# Side-chain swaps in a minibinder against an S9 family peptidase

The target is an S9 family peptidase from an unclassified Rathayibacter.

Target sequence, possibly a single domain: MSTAADRNLWGVTFADDGDTFYATAASGSRTWLVRGSMSARTMTAIHDTAECPSLSPDETRVAYKKDVGDGVPDWRIAVLDLASDVETVLPEERSVDNQVAWLDDGTLLYGLPREGAAGDTDVWSIPADGSGGPELYLEHAWSPSIVRG

Starting binder sequence: MRVIIYYLDEVPEEVRELAEELKREFRLIPPESPLIFFFFAYSAYLLQKRGYNAKLRQRGDELRLFIRR

Backbone model:
């Protein structure tokens, strides 16, 4: 059941080469970030407990949400440098259980619910290199995907 | 392969037609073939270009394709 019979894949993001992709894979209670190549027919796990990858516009880094909880899900934003394989967990301490998007090569956007106001959200920004904390970007807005072009 | 499509949001006819074409192709892939994952990645790309996200769940010879905004 576990090998060929219980597989989940979502959150597919392609690099500009049209061949390399990143996705979330899951089986049972495990999740991981995968990197694949259409031409090579390979798919490799590159990080545990990472979900919903978003590739930077210059394709040098991948942002994702990382569960740092201890029994209750608690999501942080993390950024992986693809050349060095160094992960940076960003200083957003509120749980971000949504897909993050790149505004540009150095800045991420994400949505968070307002404290005490169900159904109301704001968009926040944060430097992708961990050099600063979150800043309010747009009030009363959802977290739409950011598509370059 | 047995394929079931779930639309979690309303989709335009173009997306329904695309999803039906993808379903026909998935049916031809053996359940154990790794091509399932690569064809899904391609399918997800095509749906994303039309504003929709896809998730695959496979259990044995049954494949469920979930499509949402």
């Amino acid at each position: 059941m576990s090998t060929a019979a219980d597989r989940n894949l979502w959150g597919v993001t392609f690099a500009d080469d049209g061949d390399t992709f990143y996705a979330t894979a899951a089986s049972g209670s495990r999740t991981w970030l995968v990197r694949g190549s259409m031409s090579a027919r390979t798919m490799t796990a590159i990080h545990d407990t990472a979900e919903c990858p978003s590739l930077s516009p210059d394709e040098t880094r991948v942002a994702y949400k990382k569960d740092v909880g201890d029994g209750v899900p608690d999501w942080r934003i993390a950024v992986l440098d693809l050349a060095s394989d160094v992960e940076t967990v960003l200083p957003e301490e509120r749980s971000v259980d949504n897909q993050v998007a790149w505004l540009d090569d150095g800045t991420l956007l994400y949505g968070l619910p307002r404290e005490g106001a169900a159904g109301d959200t704001d968009v926040w920004s944060i430097p992708a290199d961990g050099s600063g904390g979150p800043e309010l970007y747009l009030e009363h807005a959802w977290s739409p995907s950011i598509v370059r072009g | 392969m047995r394929v079931i499509i779930y639309y979690l949001d309303e989709v335009p006819e173009e997306v329904r037609e695309l999803a039906e074409e993808l379903k026909r192709e998935f049916r031809l892939i053996p359940p154990e073939s790794p091509l399932i994952f690569f064809f899904f990645a391609y399918s997800a790309y095509l749906l994303q270009k039309r504003g929709y996200n896809a998730k695959l769940r496979q259990r044995g010879d049954e494949l469920r394709l979930f499509i949402r905004r």

All structures and binding changes here are computational predictions, not experimental observations.

## F38M and A41M

Q: With the starting binder as the parent, what do two methionines in its second helix do?

A: Predicted affinity falls, and the parent stays. Binder M41 reaches target L9, V12, A23 and M38, which alanine did not, while keeping F21 and losing F14. Binder M38 gives up the phenylalanine's contacts with target M38 and T42, and binder L35 leaves target R41. These losses may outweigh the added reach.

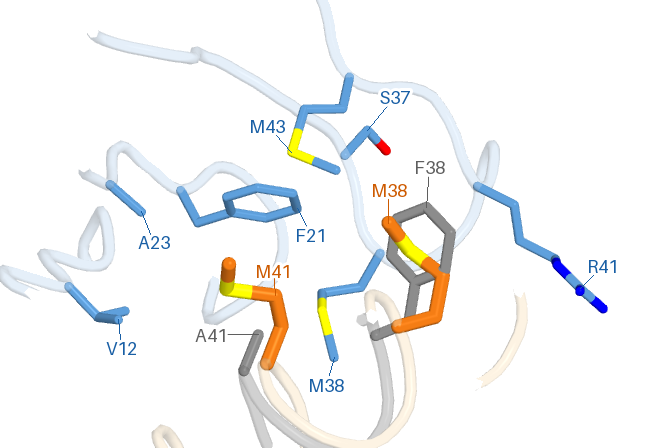
F38M and A41M near target V12, F21, A23 and M38, with old side chains gray, new ones orange and target residues blue. In every panel, a dashed line is a polar contact in that particular model; the text follows the consensus of the predictions, so the two can differ.

## L35D and A44S

Q: How does a candidate with aspartate and serine in the same helix fare?

A: The modelled interface improves, making this the new parent. Binder L35 only rested against target R41, whereas D35 forms a salt bridge with it. Binder S44 touches target V12 as alanine did. The charge pair is the likelier cause, though neither swap is tested alone.

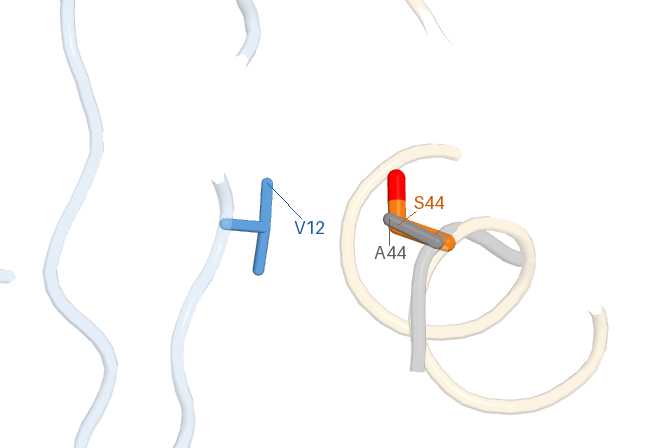
A44S beside target V12.

## F40A and L56Q

Q: What happens when a helix ring is removed and a leucine in the binder's second strand turns polar?

A: Predicted affinity falls sharply, so neither swap is kept. Binder F40 covered target L9 and V12, but alanine only grazes L9. Binder Q56 retains the backbone hydrogen bond to target L9. Lost hydrophobic cover is a plausible cause, and the glutamine may contribute.

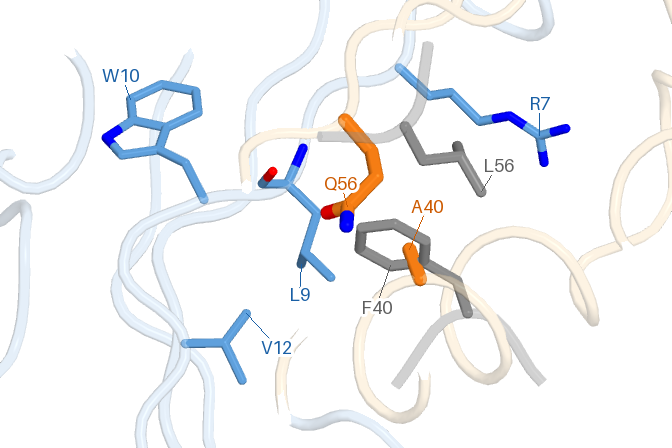
L56Q and F40A near target R7, L9, W10 and V12.

## P31E, F37M, A41Y and K55Y

Q: What comes of changing the binder's loop, helix and strand together?

A: The modelled interface deteriorates, and the parent stands. Binder Y41 gains target V12, A23 and M43 but loses F14, while binder F40 and S44 both leave target V12, suggesting that tyrosine crowds its neighbours. Binder M37 loses target R7, Y55 loses target N8, and E31 adds a backbone hydrogen bond to target R7.

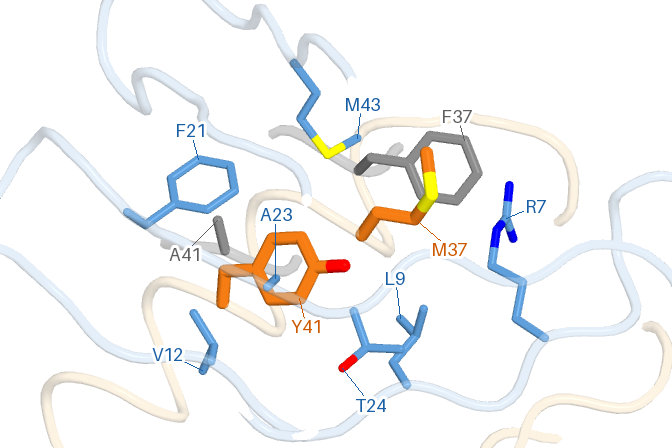
A41Y and F37M among target L9, V12, F21, A23 and M43.

## D35E, A41S, S44M and Q58N

Q: How do three helix swaps combine with a shorter amide on the strand?

A: Predicted affinity falls steeply, and the candidate is dropped. Binder E35 still pairs with target R41, while S41 and M44 keep their predecessors' partners. Binder N58 holds the backbone pairing with target R7 but loses glutamine's additional hydrogen bond to it, and binder K55 leaves target N8. Such modest changes do not fully explain the fall.

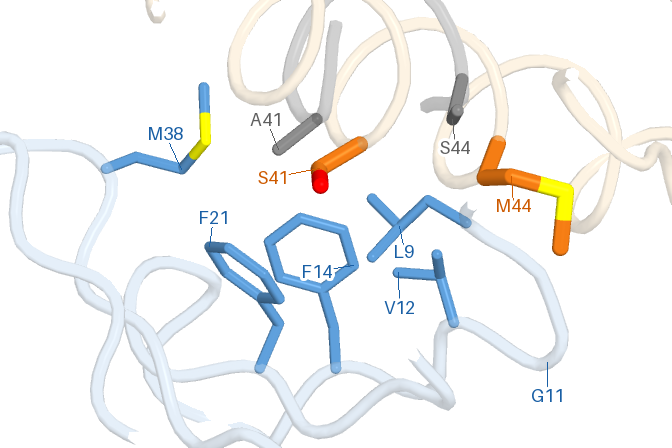
A41S and S44M near target V12, F14 and F21.

## F37Q, Y42V, S44M and L56P

Q: What if proline enters the strand alongside three helix swaps?

A: The modelled interface deteriorates severely, leaving the parent in place. The candidate cannot be reliably positioned, so its contacts are unknown. Proline lacks an amide hydrogen and could disrupt the backbone pairing of binder L56 with target L9. Glutamine may also suit target L9 and M43 less well than binder F37 did.

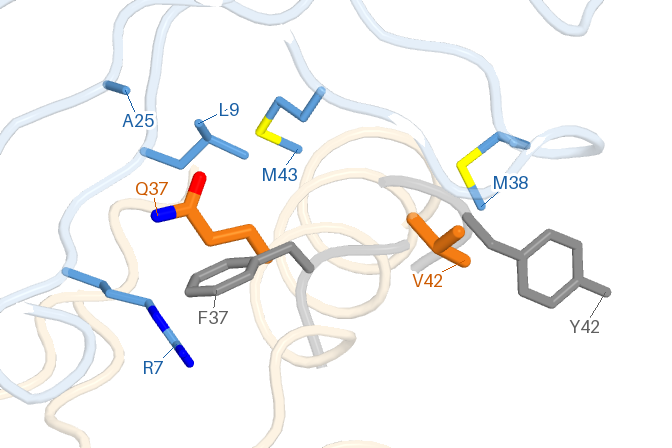
F37Q and Y42V with target R7, L9, M38 and M43.

## F38I and Y45S

Q: What does replacing two helix aromatics with smaller residues do?

A: Predicted affinity holds about level, and the parent is retained. Binder I38 keeps the phenylalanine's contacts with target F21, M38, R41 and T42, losing only M43. Binder S45 still meets target F14. Neither ring appears essential here.

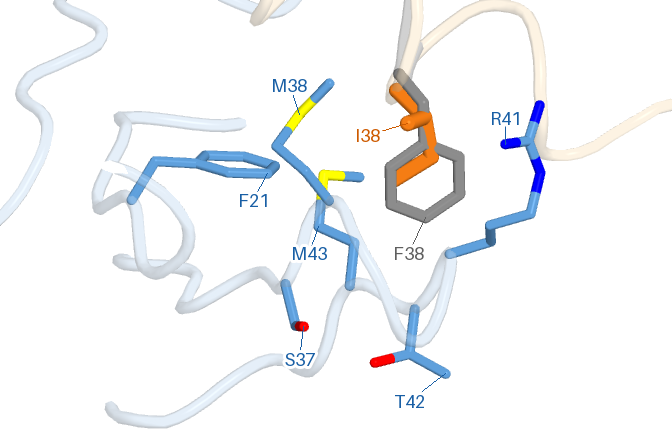
F38I against target F21, M38, R41 and T42.

## F37L and S44A

Q: How does the binder respond to leucine at 37 and a return to alanine at 44?

A: The modelled interface is about as good as before, so the parent stays. Binder L37 keeps target R7 and M43 but misses L9, and A44 still touches target V12. New backbone hydrogen bonds from binder E32 and S33 to target R7 may offset a lost salt bridge between binder R57 and target D6.

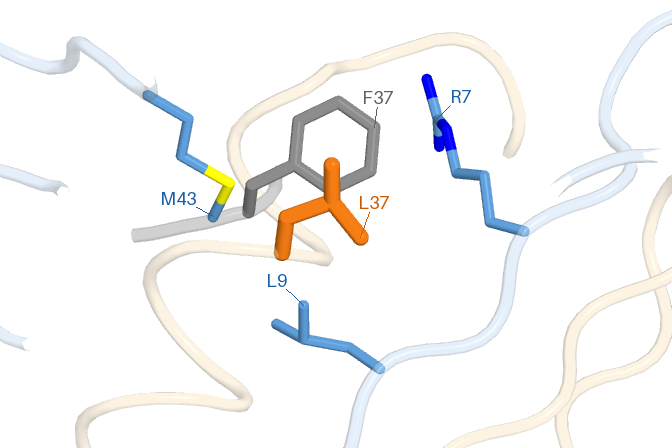
F37L beside target R7, L9 and M43.

## A41V and A54E

Q: What follows when two binder alanines become valine and glutamate?

A: Predicted affinity hardly moves, and neither swap is adopted. Binder V41 adds target V12 and M38 to alanine's contacts with F14 and F21. Binder E54 remains at the fringe, near target W10. More hydrophobic contact does not guarantee a gain.

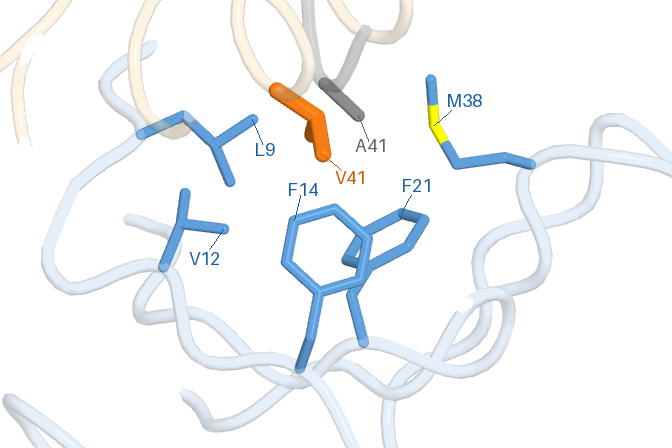
A41V among target V12, F14, F21 and M38.

## L28G, F37P, F38M and A41M

Q: How does the methionine pair fare when joined by glycine and proline?

A: Predicted affinity rises, and this candidate becomes the parent. Binder M41 trades target F14 for L9, V12, A23 and M43 while keeping F21, a nonpolar patch that plausibly suits its flexible chain. Binder P37 and M38 touch less than the phenylalanines did, and position 28 stays off the interface. Binder E32, S33 and I36 gain contacts with target R7.

The same methionines lost out in the first candidate, so context seems to matter: perhaps P37, G28, or the inherited D35 and S44.

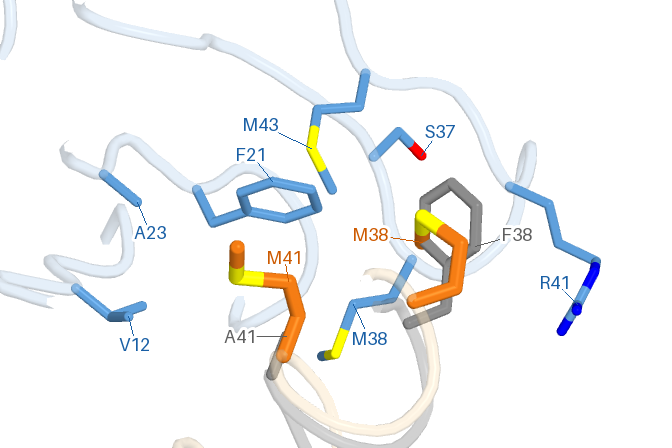
F38M and A41M near target V12, F21, A23 and M43.

## Q48E, L56Y, Q58E and R59Y

Q: What do two glutamates and two tyrosines bring?

A: The modelled interface deteriorates badly, and the swaps are discarded. No trustworthy bound arrangement emerges. In the parent, binder Q48 hydrogen-bonds to the backbone of target V12, L56 and Q58 pair with target L9 and R7, and R59 forms a salt bridge with target D6. Charged glutamate cannot donate side-chain hydrogen bonds as glutamine does, which may be part of the cost.

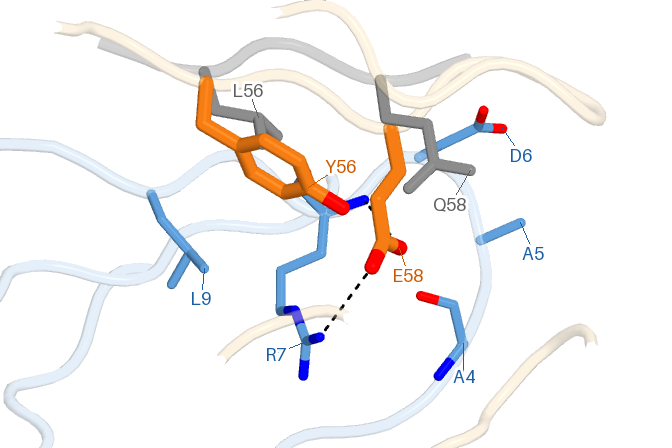
Q58E and L56Y near target A5, D6, R7 and L9.

## P31L, P34M, P37K and M41G

Q: What if three binder prolines are replaced and position 41 becomes glycine?

A: Predicted affinity falls far below that of the parent, which is kept. The candidate's placement is too uncertain to read contacts. Glycine removes the side chain that spanned the patch around target F21, and binder K37 would put positive charge near target R7. Losing the prolines may also loosen the start of the helix.

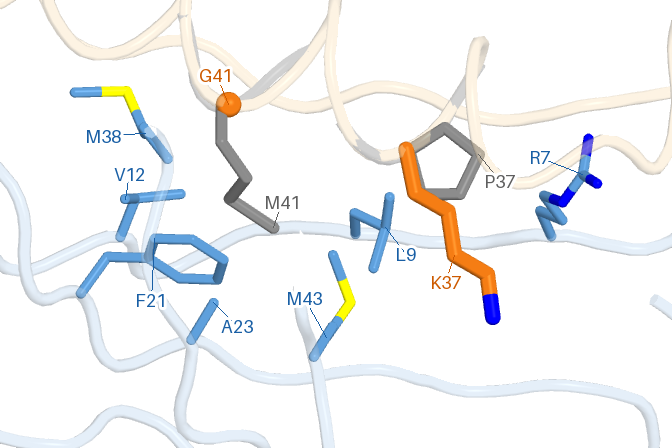
M41G and P37K laid onto the parent's pose, near target R7, L9, F21 and M43.

## A54M and R59E

Q: How does a charge reversal on the strand play out, together with methionine at 54?

A: Predicted affinity is essentially unchanged, and the parent carries on. Binder R59 had a salt bridge to target D6 and a hydrogen bond to target N8, whereas E59 merely brushes target A5. Binder M54 stays peripheral. The arginine's interactions therefore look dispensable here.

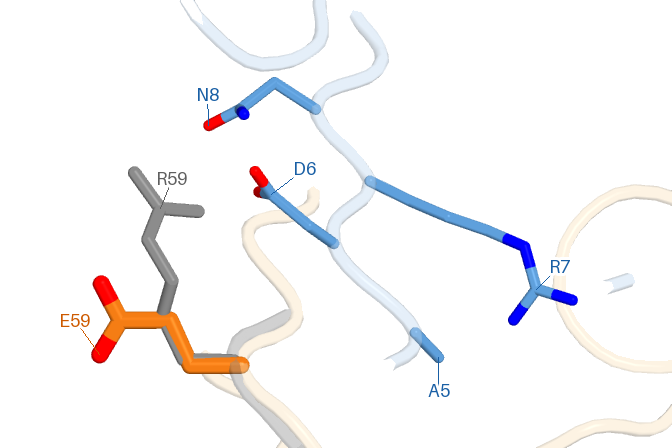
R59E beside target A5, D6 and N8.

## P31W and M38T

Q: What results from tryptophan in the loop and threonine in the helix?

A: The modelled interface comes out roughly even, with no change of parent. Binder W31 loses the backbone hydrogen bond to target R7. Binder T38 keeps target R41 but lets go of F21 and M43. Both positions seem tolerant of lost contact.

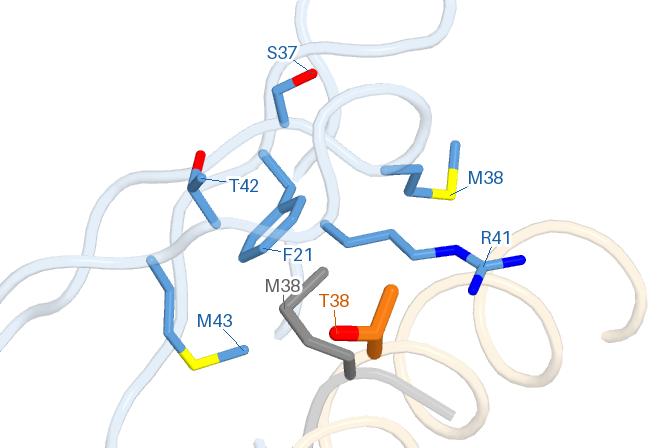
M38T near target F21, R41 and M43.

## I36F and A54I

Q: What is the effect of larger hydrophobic residues at binder positions 36 and 54?

A: The modelled interface improves, and both swaps pass into the new parent. Binder F36 lies against target R7 as isoleucine did, and an aromatic face may suit arginine better. Binder I54 only skims target L9 and W10.

Elsewhere, binder M38 gains target M38 and binder F40 gains target W10, while binder E32, S33 and P37 lose target R7. The benefit may be indirect and cannot be assigned to either swap.

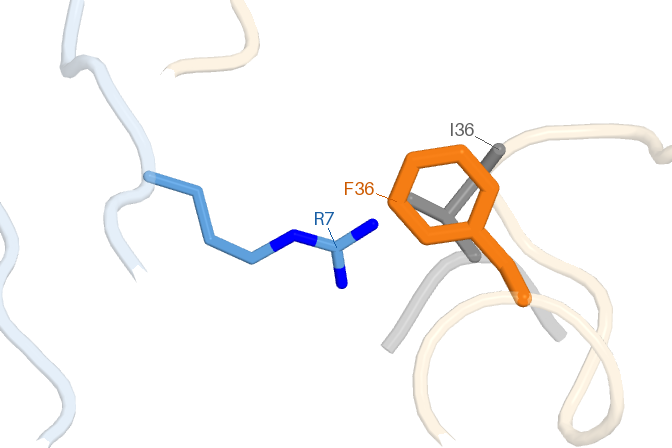
I36F beside target R7.

## L56I and R57A

Q: What happens when neighbouring strand residues become isoleucine and alanine?

A: Predicted affinity falls heavily, so the parent remains. Binder I56 keeps the backbone bond to target L9 and adds packing there, while position 57 makes only faint contact either way. Binder M41 loses target L9, and R59 loses its packing with target D6. Isoleucine's branching might disturb the fit, but the contacts explain little of so large a fall.

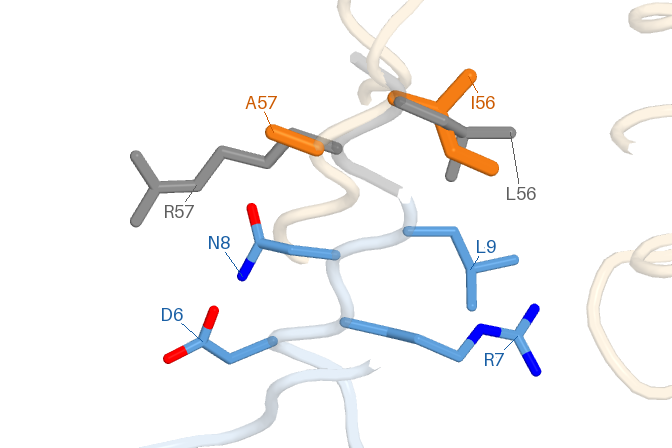
L56I and R57A along target D6, R7, N8 and L9.

## P37F and I54A

Q: What does restoring two of the starting residues do?

A: The modelled interface deteriorates greatly, and the parent keeps P37 and I54. Binder F37 adds target R7 and L9 to proline's contact with M43, and A54 stays marginal. However, binder F36 loses target R7, F40 loses target W10, and M41 loses target A23. A ring that earlier parents accommodated may now compete with larger neighbours, though I54A could share the blame.

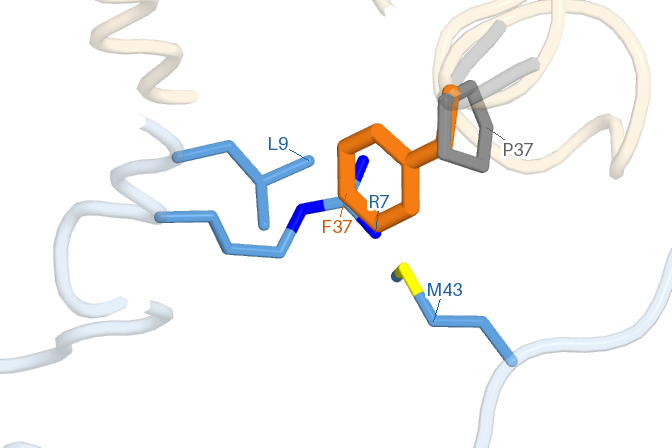
P37F near target R7, L9 and M43.

## P34A, M38R, K55F and R57Y

Q: How do alanine and arginine in the helix combine with two aromatics on the strand?

A: There is a large fall in predicted affinity, and the candidate is set aside. It has no dependable modelled position on the target. Binder R38 would bring charge to the site where methionine met target F21, M38 and R41, possibly repelling that arginine. Replacing binder K55, which lay against target W10, may also matter.

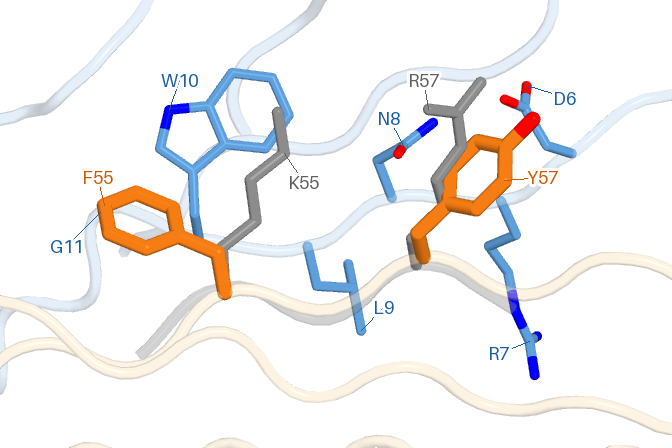
K55F and R57Y laid onto the parent's pose, near target D6, N8 and W10.

## L28G, L35D, I36F, F37P, F38M, A41M, A44S and A54I together

The best design overall carries these swaps, with a confidently modelled interface and predicted affinity far above the starting binder's.

Final sequence: MRVIIYYLDEVPEEVRELAEELKREFRGIPPESPDFPMFFMYSSYLLQKRGYNIKLRQRGDELRLFIRR

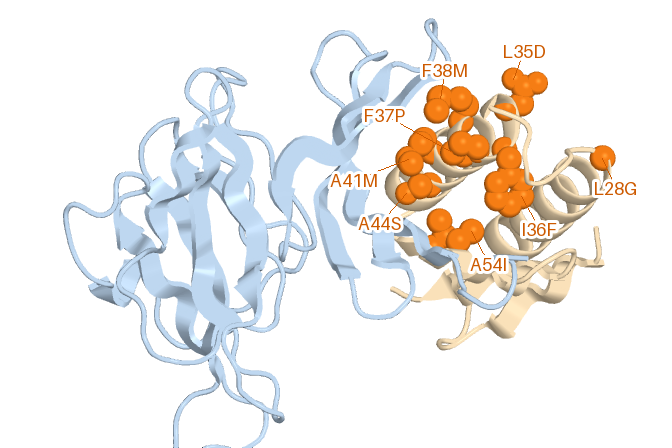
The whole final complex, with the target pale blue, the binder pale orange and side chains that differ from the start as orange spheres.

## What this target wants from a binder

The predictions favor a helix that covers target L9, W10, V12, F14, F21 and A23 with hydrophobic side chains, chiefly binder F40 and M41. Nearby, they favor aspartate at binder 35 facing target R41, an aromatic at 36 against target R7 and, in that company, compact proline at 37. Binder Q48 adds a hydrogen bond to the backbone of target V12.

They also favor keeping binder L56 and Q58, whose backbones pair with target L9 and R7. Every candidate that alters either fares far worse, although each carries other swaps too. Binder positions 38, 45 and 59 appear more forgiving.

The predictions argue against stripping the side chain at binder 40 or 41, placing methionine at 44, or putting positive charge at 37 or 38 near the target's arginines. Because all swaps come in groups, each of these preferences remains an inference.